# Designing an antibody Fv against a urease-associated protein

Target, a urease-associated protein or one domain of it (residues written without a prefix): MLELRPNCECCDKDLAPDAPDAMICTFECTFCAACVETVLGGVCPNCGGDFSRRPVRPAAMLRKYPASTRRVLKAEGCGPARKVA

Starting Fv (heavy chain H:, light chain L:, each numbered sequentially): VH: EVQLQESGPSLVKPSQTLSLTCSVTGDSKDVPFWSWIRKFPGNKLEYMGYIRPKGSALYHPSLKSRISITRDTSKNQYYLQLNSVTTEDTATYYCASGNGQVWGAGTTVTVSS VL: DIVLTQSPATLSVTPGDSVSLSCRASQSVIRFLHWYQQKSHESPRLLIKYASKLVSGIPSRFSGSGSGTDFTLSINSVETEDFGMYFCQQNAQMLLTFGGGTKLEIK

Predicted structure:
């Protein structure tokens, strides 16, 4: 199930479940559109893939399947370079 | 569009704290972070660090022990403090949006006895 | 730390000449390399982002190329307004770094 994460991993901007500027990669890492464009150049720093706009979960479904409250922030900064495990 | 302007003292004595203000006007609501950059005599640029609008900051490791970047969101102002300055901190100091998309005019700071 | 080395340090040309400025990275920055211009008594301005993408409002005589470690800024038919400093910058790693600059001056 798509995880609706609460913030941009780069700038810590709040991204409400219906935020129009929430962007996700194939592994659902979440960033705001401004960071995707101006920091990441369209490349996910975690997986190296591209981004799509995050779909909105309808309010009735949010009551049944709530959004995530776990914040993830790149404490050492945000850049496009992908770390290989 | 956003405009930035630096202000603060032009002369600071060695061992003192350098304090600068970045004043932001215009449409700043989608700027992901605010940076401080300095240009040394000889045209070398150094990225000093940034602050996110929610208040967390990241610093260049060489400055981490003596730099502080803070903000006052009610005034739309961002602040640089650099402690224990030496003559090697003489530079023109800029604030900028993001990584350098828009720059302030710069303020020249001389560290001298 | 990623070190960016720009060459030449100074380039003296006559208006109308075409020039190329080099930026070399100590390790791959992929395409996360950007070019700035700073004229006398002005703030830096962004010319080229992501190695080759021209910023809106920048004249088409400016272009960028390269990837990995070797990058080039080219100016076709230099104009008198183009004289000044040129810096490359990388944001591939969290510590943003700048090159030492190339001064473009009139011959």
């Amino acid at each position: 199930m798509l995880e609706l994460r609460p913030n941009c991993e780069c700038c810590d901007k709040d991204l409400a479940p219906d935020a129009p500027d929430a962007m996700i990669c194939t592994f659902e890492c979440t960033f705001c559109a401004a960071c995707v464009e101006t920091v990441l150049g369209g490349v996910c720093p975690n997986c190296g893939g591209d981004f799509s706009r995050r779909p909105v979960r309808p309010a009735a479904m949010l009551r049944k399947y709530p959004a995530s409250t776990r914040r993830v922030l790149k404490a050492e900064g945000c850049g496009p370079a992908r770390k290989v495990a | 569009e956003v405009q930035l302007q630096e202000s603060g003292p032009s002369l600071v004595k060695p061992s003192q704290t350098l304090s600068l203000t970045c004043s932001v006007t215009g449409d700043s609501k989608d700027v992901p972070f605010w940076s401080w950059i300095r240009k040394f005599p000889g045209n070398k640029l150094e990225y000093m660090g940034y602050i996110r609008p929610k208040g967390s900051a990241l610093y260049h490791p060489s400055l981490k022990s003596r730099i502080s970047i803070t903000r006052d969101t009610s005034k739309n102002q961002y602040y640089l403090q650099l402690n224990s300055v030496t003559t090697e901190d003489t530079a023109t100091y800029y604030c900028a949006s993001g990584n350098g998309q828009v720059w302030g005019a710069g303020t020249t700071v001389t560290v001298s006895s | 730390d990623i070190v960016l080395t720009q060459s030449p340090a100074t380039l003296s040309v006559t208006p109308g000449d075409s020039v190329s400025l080099s930026c070399r990275a100590s390790q791959s920055v992929i395409r996360f390399l950007h070019w700035y211009q700073q004229k006398s008594h002005e703030s830096p301005r962004l010319l080229i982002k992501y190695a080759s993408k021209l910023v809106s409002g920048i004249p088409s005589r400016f272009s960028g190329s390269g990837s990995g470690t070797d990058f080039t800024l080219s100016i076709n038919s230099v104009e008198t307004e183009d004289f000044g400093m040129y810096f490359c910058q990388q944001n591939a790693q969290m510590l943003l770094t700048f090159g030492g600059g190339t001064k473009l001056e009139i011959k």

The structures and binding effects described here were all predicted by computation, and none was measured.

## Step 1: H:P32→H and H:Y50→S

H:P32 in CDR-H1 packed against target C11 and C35, while H:Y50 in CDR-H2 only grazed G77 and C78. Replacing both was predicted to impair binding severely. No reliable bound arrangement emerged, so there were no new contacts to interpret. Histidine may have been too bulky for the proline's niche, or serine may have left a gap.

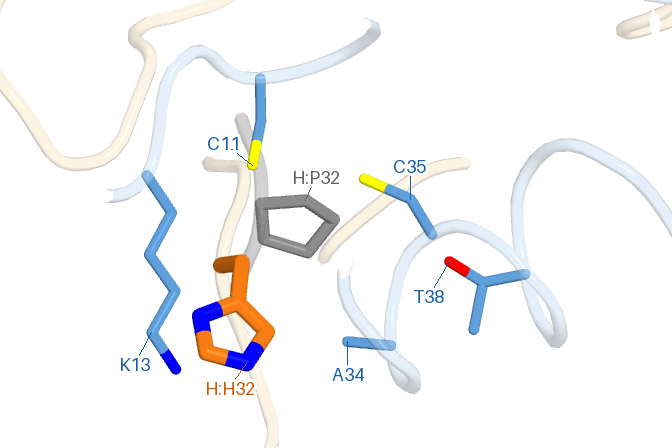
H:P32→H near target C11, A34 and C35, with the old side chain gray, the new one orange and target residues blue. In every panel, a dashed line is a polar contact in that particular model; the text counts only contacts that most of the models share.

## Step 2: H:L58→P and L:Y50→V

H:L58 in CDR-H2 rested on E76. L:Y50 in CDR-L2 hydrogen-bonded to the backbone of E37, T38 and G41, and packed against G41. The variant was expected to be a much weaker binder than the starting design, and its placement was uncertain. Valine has no side-chain group for hydrogen bonding, although proline could also have distorted CDR-H2.

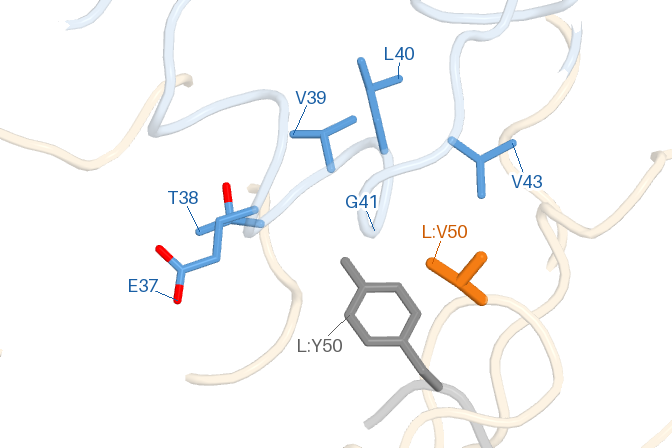
L:Y50→V beside target E37, T38 and G41.

## Step 3: L:F32→Y and L:N91→Q

L:F32 in CDR-L1 lay against V43 and P80, and L:N91 in CDR-L3 hydrogen-bonded to the V39 backbone. This pair was predicted to improve binding and became the running best.

L:Y32 packed on L40 and P80 and added a hydrogen bond to the L40 backbone. L:Q91 kept the bond to V39 and also packed against it. Elsewhere, L:M94 lost contact with E76, and H:D30 came near the like-charged D21. Carbonyls at the end of a helix often lack partners, so the added hydroxyl and longer amide plausibly suited this site.

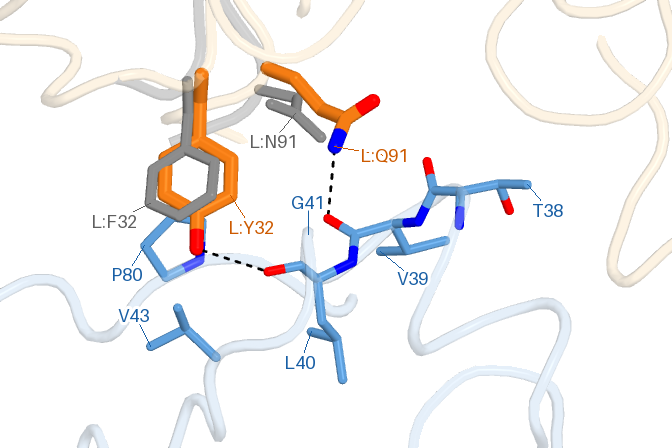
L:F32→Y and L:N91→Q around target V39, L40, V43 and P80.

## Step 4: H:D30→W and L:A92→L

H:D30 in CDR-H1 formed a salt bridge with K13 but also sat near D21. L:A92 in CDR-L3 brushed P80 and R82. Enlarging both gave what was expected to be a far weaker binder than the running best. The complex could not be modelled with confidence. Losing the salt bridge or crowding CDR-L3 could have been responsible.

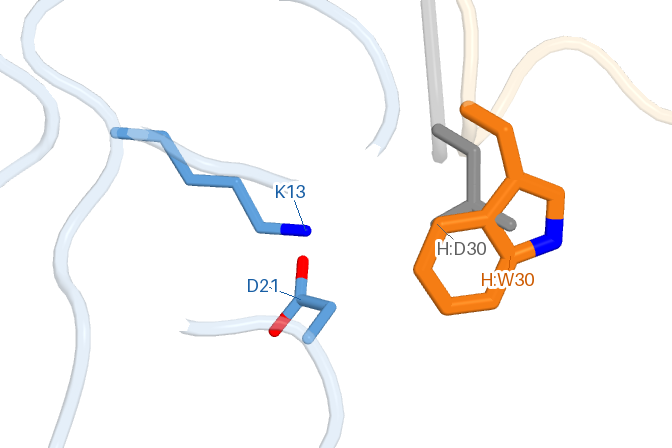
H:D30→W with target K13 and D21.

## Step 5: H:Q101→E and L:Q91→N

H:Q101 in CDR-H3 packed on T38, and L:Q91 both packed on V39 and bonded to its backbone. The prediction was that these substitutions would greatly impair binding, and no dependable binding mode was found. Glutamate may have brought an unwelcome charge to the target helix, which carries E37, while asparagine shortened the reach toward V39.

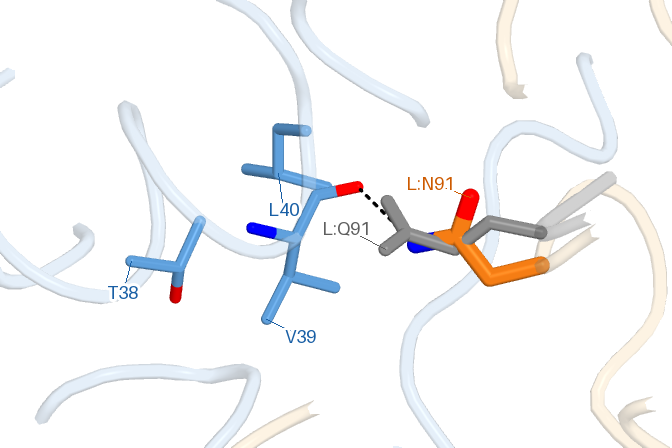
L:Q91→N next to target T38, V39 and L40.

## Step 6: H:R52→G and L:Y32→S

H:R52 in CDR-H2 hydrogen-bonded to the backbone of C10 and K74 and lay against C11 and L73. L:Y32 bonded to the L40 backbone and packed on L40 and P80. With both cut back, the Fv was expected to be a much weaker binder and had no clear position on the target. It had probably lost an anchor on each chain.

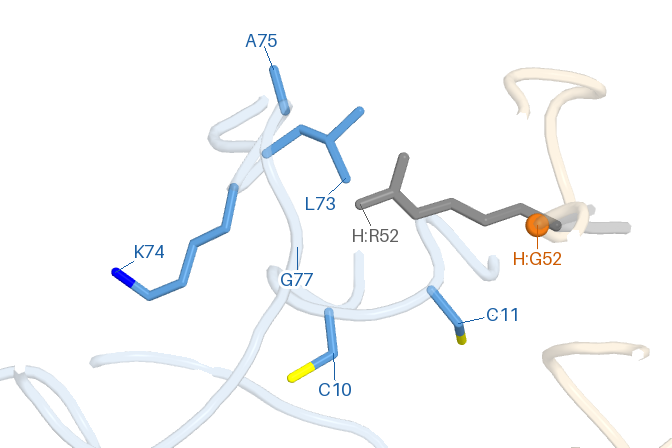
H:R52→G, laid onto the earlier design's pose, near target C10, C11, L73 and K74.

## Step 7: H:Q101→I and L:R31→F

H:Q101 packed on T38, whereas L:R31 in CDR-L1 made no lasting contact with the target. The resulting Fv was expected to be a stronger binder and took over as the running best.

H:I101 still packed on T38, and L:F31 reached V43. Nonpolar side chains likely suited the threonine methyl group and the valine, though their separate contributions were unknown.

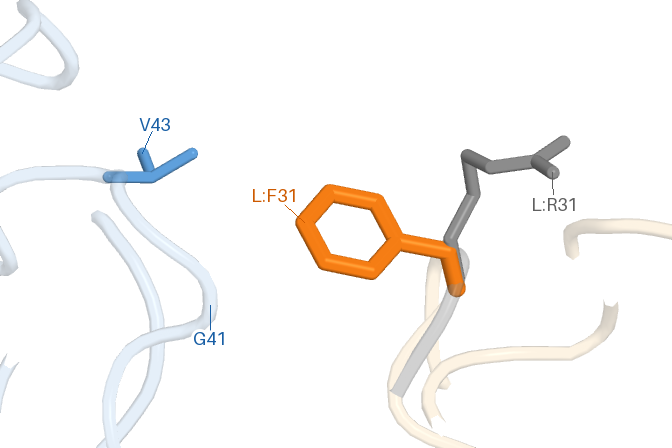
L:R31→F beside target G41 and V43.

## Step 8: H:P32→I and L:Y50→H

In the running best, H:P32 touched C11, A34 and C35. L:Y50 packed on G41 and hydrogen-bonded to the backbone of E37, T38, V39 and G41. A large impairment of binding was predicted for this pair.

H:I32 kept the proline's contacts, but L:H50 packed on T38 and G41 without any of those hydrogen bonds. H:F33 and H:P53 gained contact with C11, while H:D30 moved away from K13 and D21 and H:R52 lost its bond to C10. The extra packing apparently could not replace the polar interactions.

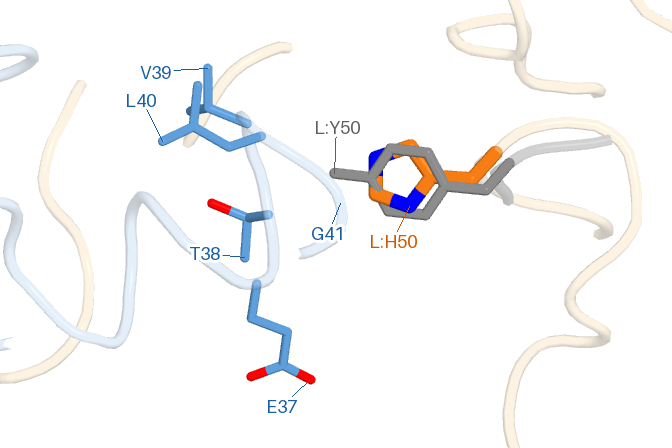
L:Y50→H against target E37, T38, V39 and G41.

## Step 9: L:F31→S and L:Y32→F

L:F31 packed on V43, and its neighbour L:Y32 contacted L40 and P80 while bonding to the L40 backbone. Changing them was predicted to impair binding. L:S31 made no persistent contact, and L:F32 kept the packing but lost the hydrogen bond. This was consistent with roles for both the ring at L:31 and the hydroxyl at L:32.

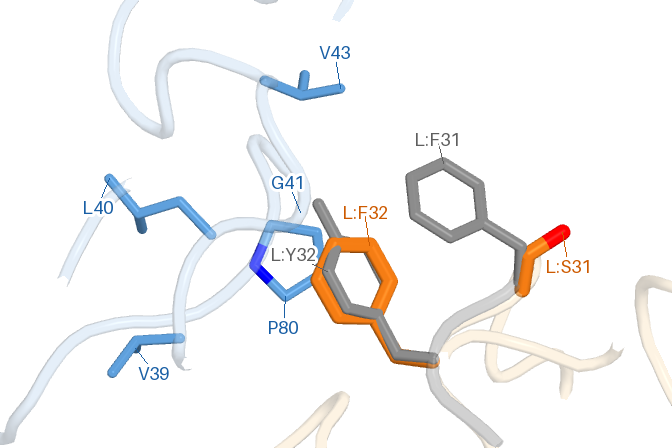
L:F31→S and L:Y32→F near target L40, V43 and P80.

## Step 10: H:R52→K and L:F31→D

H:R52 linked the C10 and K74 backbones and packed on C11 and L73, while L:F31 covered V43. A far weaker binder was expected from these substitutions, and the model settled on no trustworthy complex. Lysine keeps the charge but lacks arginine's broad, flat array of hydrogen-bond donors. Aspartate was probably also a poor neighbour for a valine.

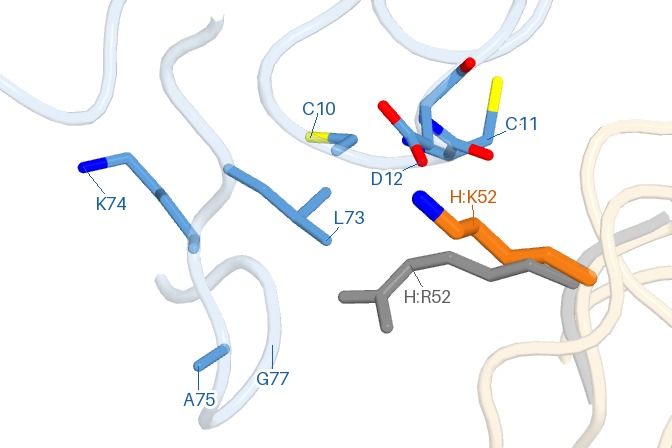
H:R52→K, laid onto the earlier design's pose, near target C10, C11, L73 and K74.

## Step 11: H:Y50→F and L:I30→G

H:Y50 lay at the edge of contact with G77, and L:I30 in CDR-L1 had no regular partner on the target. Together the substitutions were predicted to improve binding, and both were carried into the new running best. H:F50 still only skimmed G77 and L:G30 made no lasting contact, so the contacts did not explain the gain.

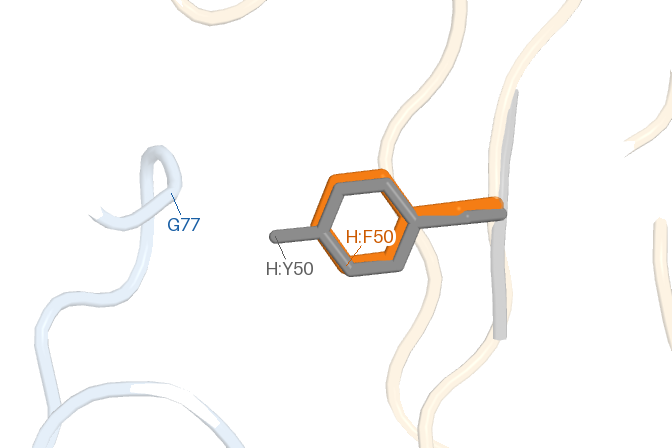
H:Y50→F beside target G77.

## Step 12: H:F50→W and L:Y50→Q

H:F50 lightly touched G77, while L:Y50 packed on G41 and bonded to the backbone of E37, T38, V39 and G41. This variant was expected to be a much weaker binder. H:W50 packed more fully on G77, but L:Q50 retained only the bond to E37. A flexible amide seemed a poor substitute for the rigid phenol, although tryptophan may have contributed to the loss.

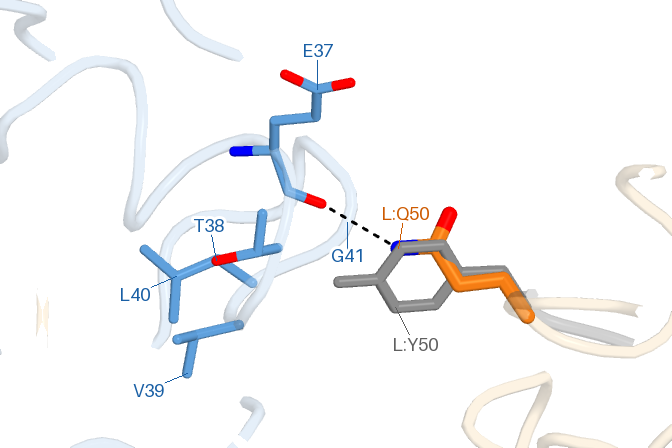
L:Y50→Q with target E37, T38, V39 and G41.

## Step 13: H:D30→I and H:P32→F

H:D30 paired with K13, and H:P32 fitted against C11, A34 and C35. Binding was predicted to be badly impaired by the two substitutions, with no credible docking arrangement. Isoleucine could not form the salt bridge, and phenylalanine may have crowded the site or altered a loop shape held by proline.

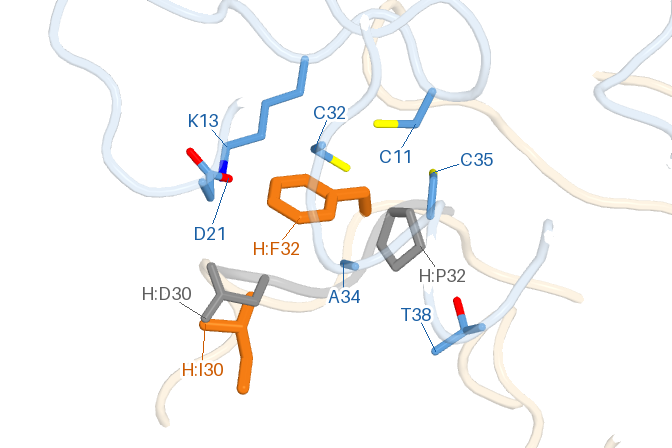
H:D30→I and H:P32→F, laid onto the earlier design's pose, near target C11, K13, A34 and C35.

## Step 14: L:Y50→H and L:M94→L

L:Y50 made its backbone bonds from E37 to G41, and L:M94 in CDR-L3 packed on G77. The new Fv was expected to be a weaker binder than the running best.

L:H50 packed on T38 and G41 but bonded only to V39, and L:L94 merely brushed E76. L:Q91 lost its bonds to the T38 and V39 backbone, and H:P32 left A34. As in step 8, the shorter histidine appeared unable to reproduce tyrosine's hydrogen bonding.

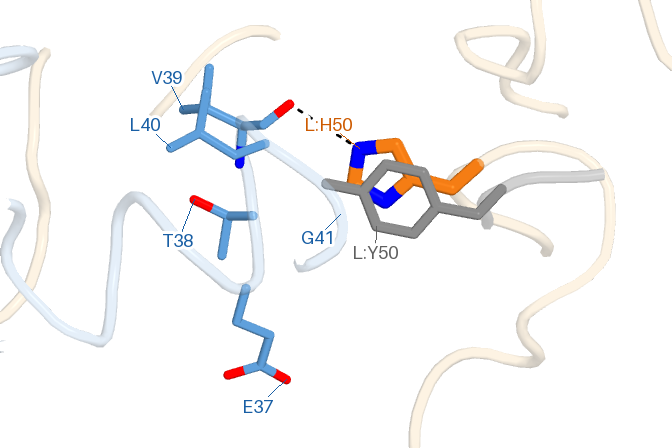
L:Y50→H beside target T38, V39 and G41.

## Step 15: H:N99→Y and L:F31→Y

H:N99 in CDR-H3 made only glancing contact with T38 and V39, while L:F31 packed on G41 and V43. Tyrosine at both positions was predicted to impair binding.

H:Y99 packed on V39 and bonded to the C78 backbone. However, L:Y31 had no stable contact, and H:P32 lost A34. The added hydroxyl may have disfavored packing at L:31, or the larger H:Y99 may have shifted the Fv.

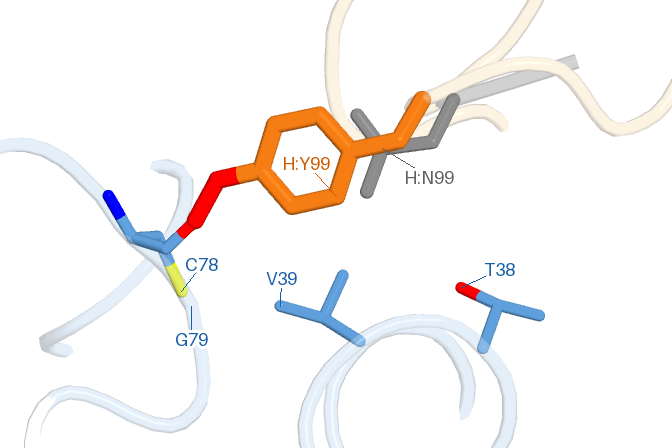
H:N99→Y near target T38, V39 and C78.

## Step 16: L:V55→L and L:Q91→N

L:V55 in CDR-L2 had no consistent target contact, and L:Q91 hydrogen-bonded to the backbone of T38 and V39. The outcome was expected to be a weaker binder. L:L55 remained out of contact, while L:N91 only grazed V39 and P80. Glutamine's extra methylene probably helped it reach the helix, in keeping with steps 3 and 5.

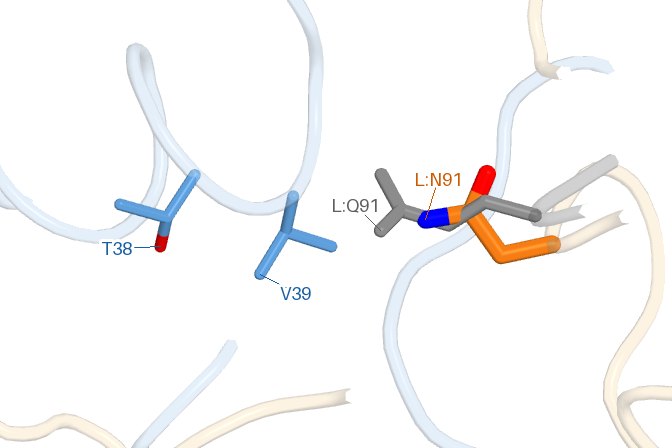
L:Q91→N with target T38 and V39.

## Step 17: H:F33→W and H:L58→S

H:F33 in CDR-H1 packed on V39, and H:L58 on E76. Predicted binding was essentially unchanged, so the running best was retained.

H:W33 spread over C10, V39 and G77, and H:S58 added a hydrogen bond to E76 while still touching it. H:F50 gained packing on E76 and G77, but H:P32 exchanged C11, A34 and C35 for V39. The gains and losses seemed to cancel.

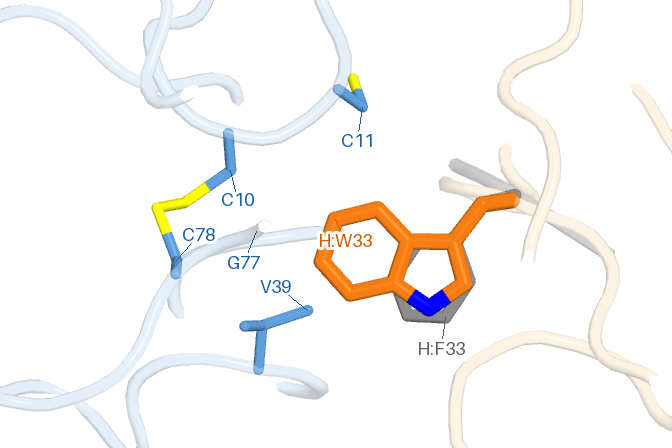
H:F33→W among target C10, V39 and G77.

## The final design and what the target wants

The best design overall came from step 11 and carried H:Y50→F, H:Q101→I, L:I30→G, L:R31→F, L:F32→Y and L:N91→Q. It was expected to be a much stronger binder than the starting Fv, with moderate confidence in the modelled interface.

Final sequence: VH: EVQLQESGPSLVKPSQTLSLTCSVTGDSKDVPFWSWIRKFPGNKLEYMGFIRPKGSALYHPSLKSRISITRDTSKNQYYLQLNSVTTEDTATYYCASGNGIVWGAGTTVTVSS VL: DIVLTQSPATLSVTPGDSVSLSCRASQSVGFYLHWYQQKSHESPRLLIKYASKLVSGIPSRFSGSGSGTDFTLSINSVETEDFGMYFCQQQAQMLLTFGGGTKLEIK

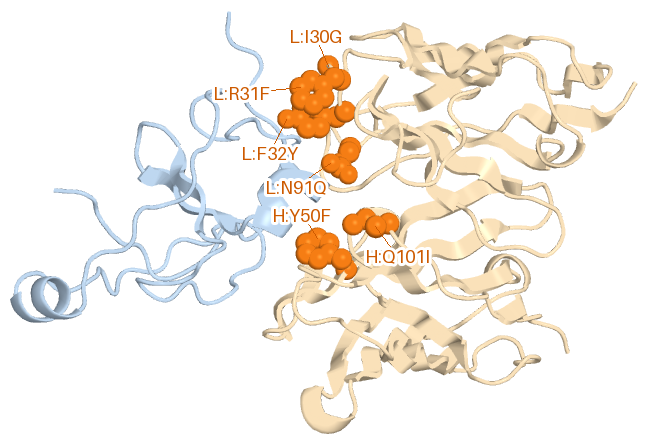
The whole final complex, with the target pale blue, the binder pale orange and side chains that differ from the start as orange spheres.

Because substitutions came in pairs, preferences at single positions remained inferences. Above all, the predictions favored hydrogen bonds to the target backbone from E37 to G41, supplied by tyrosines at L:50 and L:32 and glutamine at L:91. Around these, they favored nonpolar packing: L:F31 on G41 and V43, H:I101 on T38, an aromatic ring at H:33 on V39, and the compact H:P32 against C11, A34 and C35.

On the target's loops, the favored design kept H:R52 between the C10 and K74 backbones and L:M94 on G77. Salt bridges joined H:D30 to K13, H:K54 to D14 and framework L:K49 to E37, though the last two were never varied.

The predictions argued against shortening the backbone-binding side chains or removing their hydrogen-bonding groups, against larger residues at H:32, and against polar groups at L:31 or an acid at H:101. They also disfavored designs that gained packing at the expense of existing hydrogen bonds or the K13 salt bridge.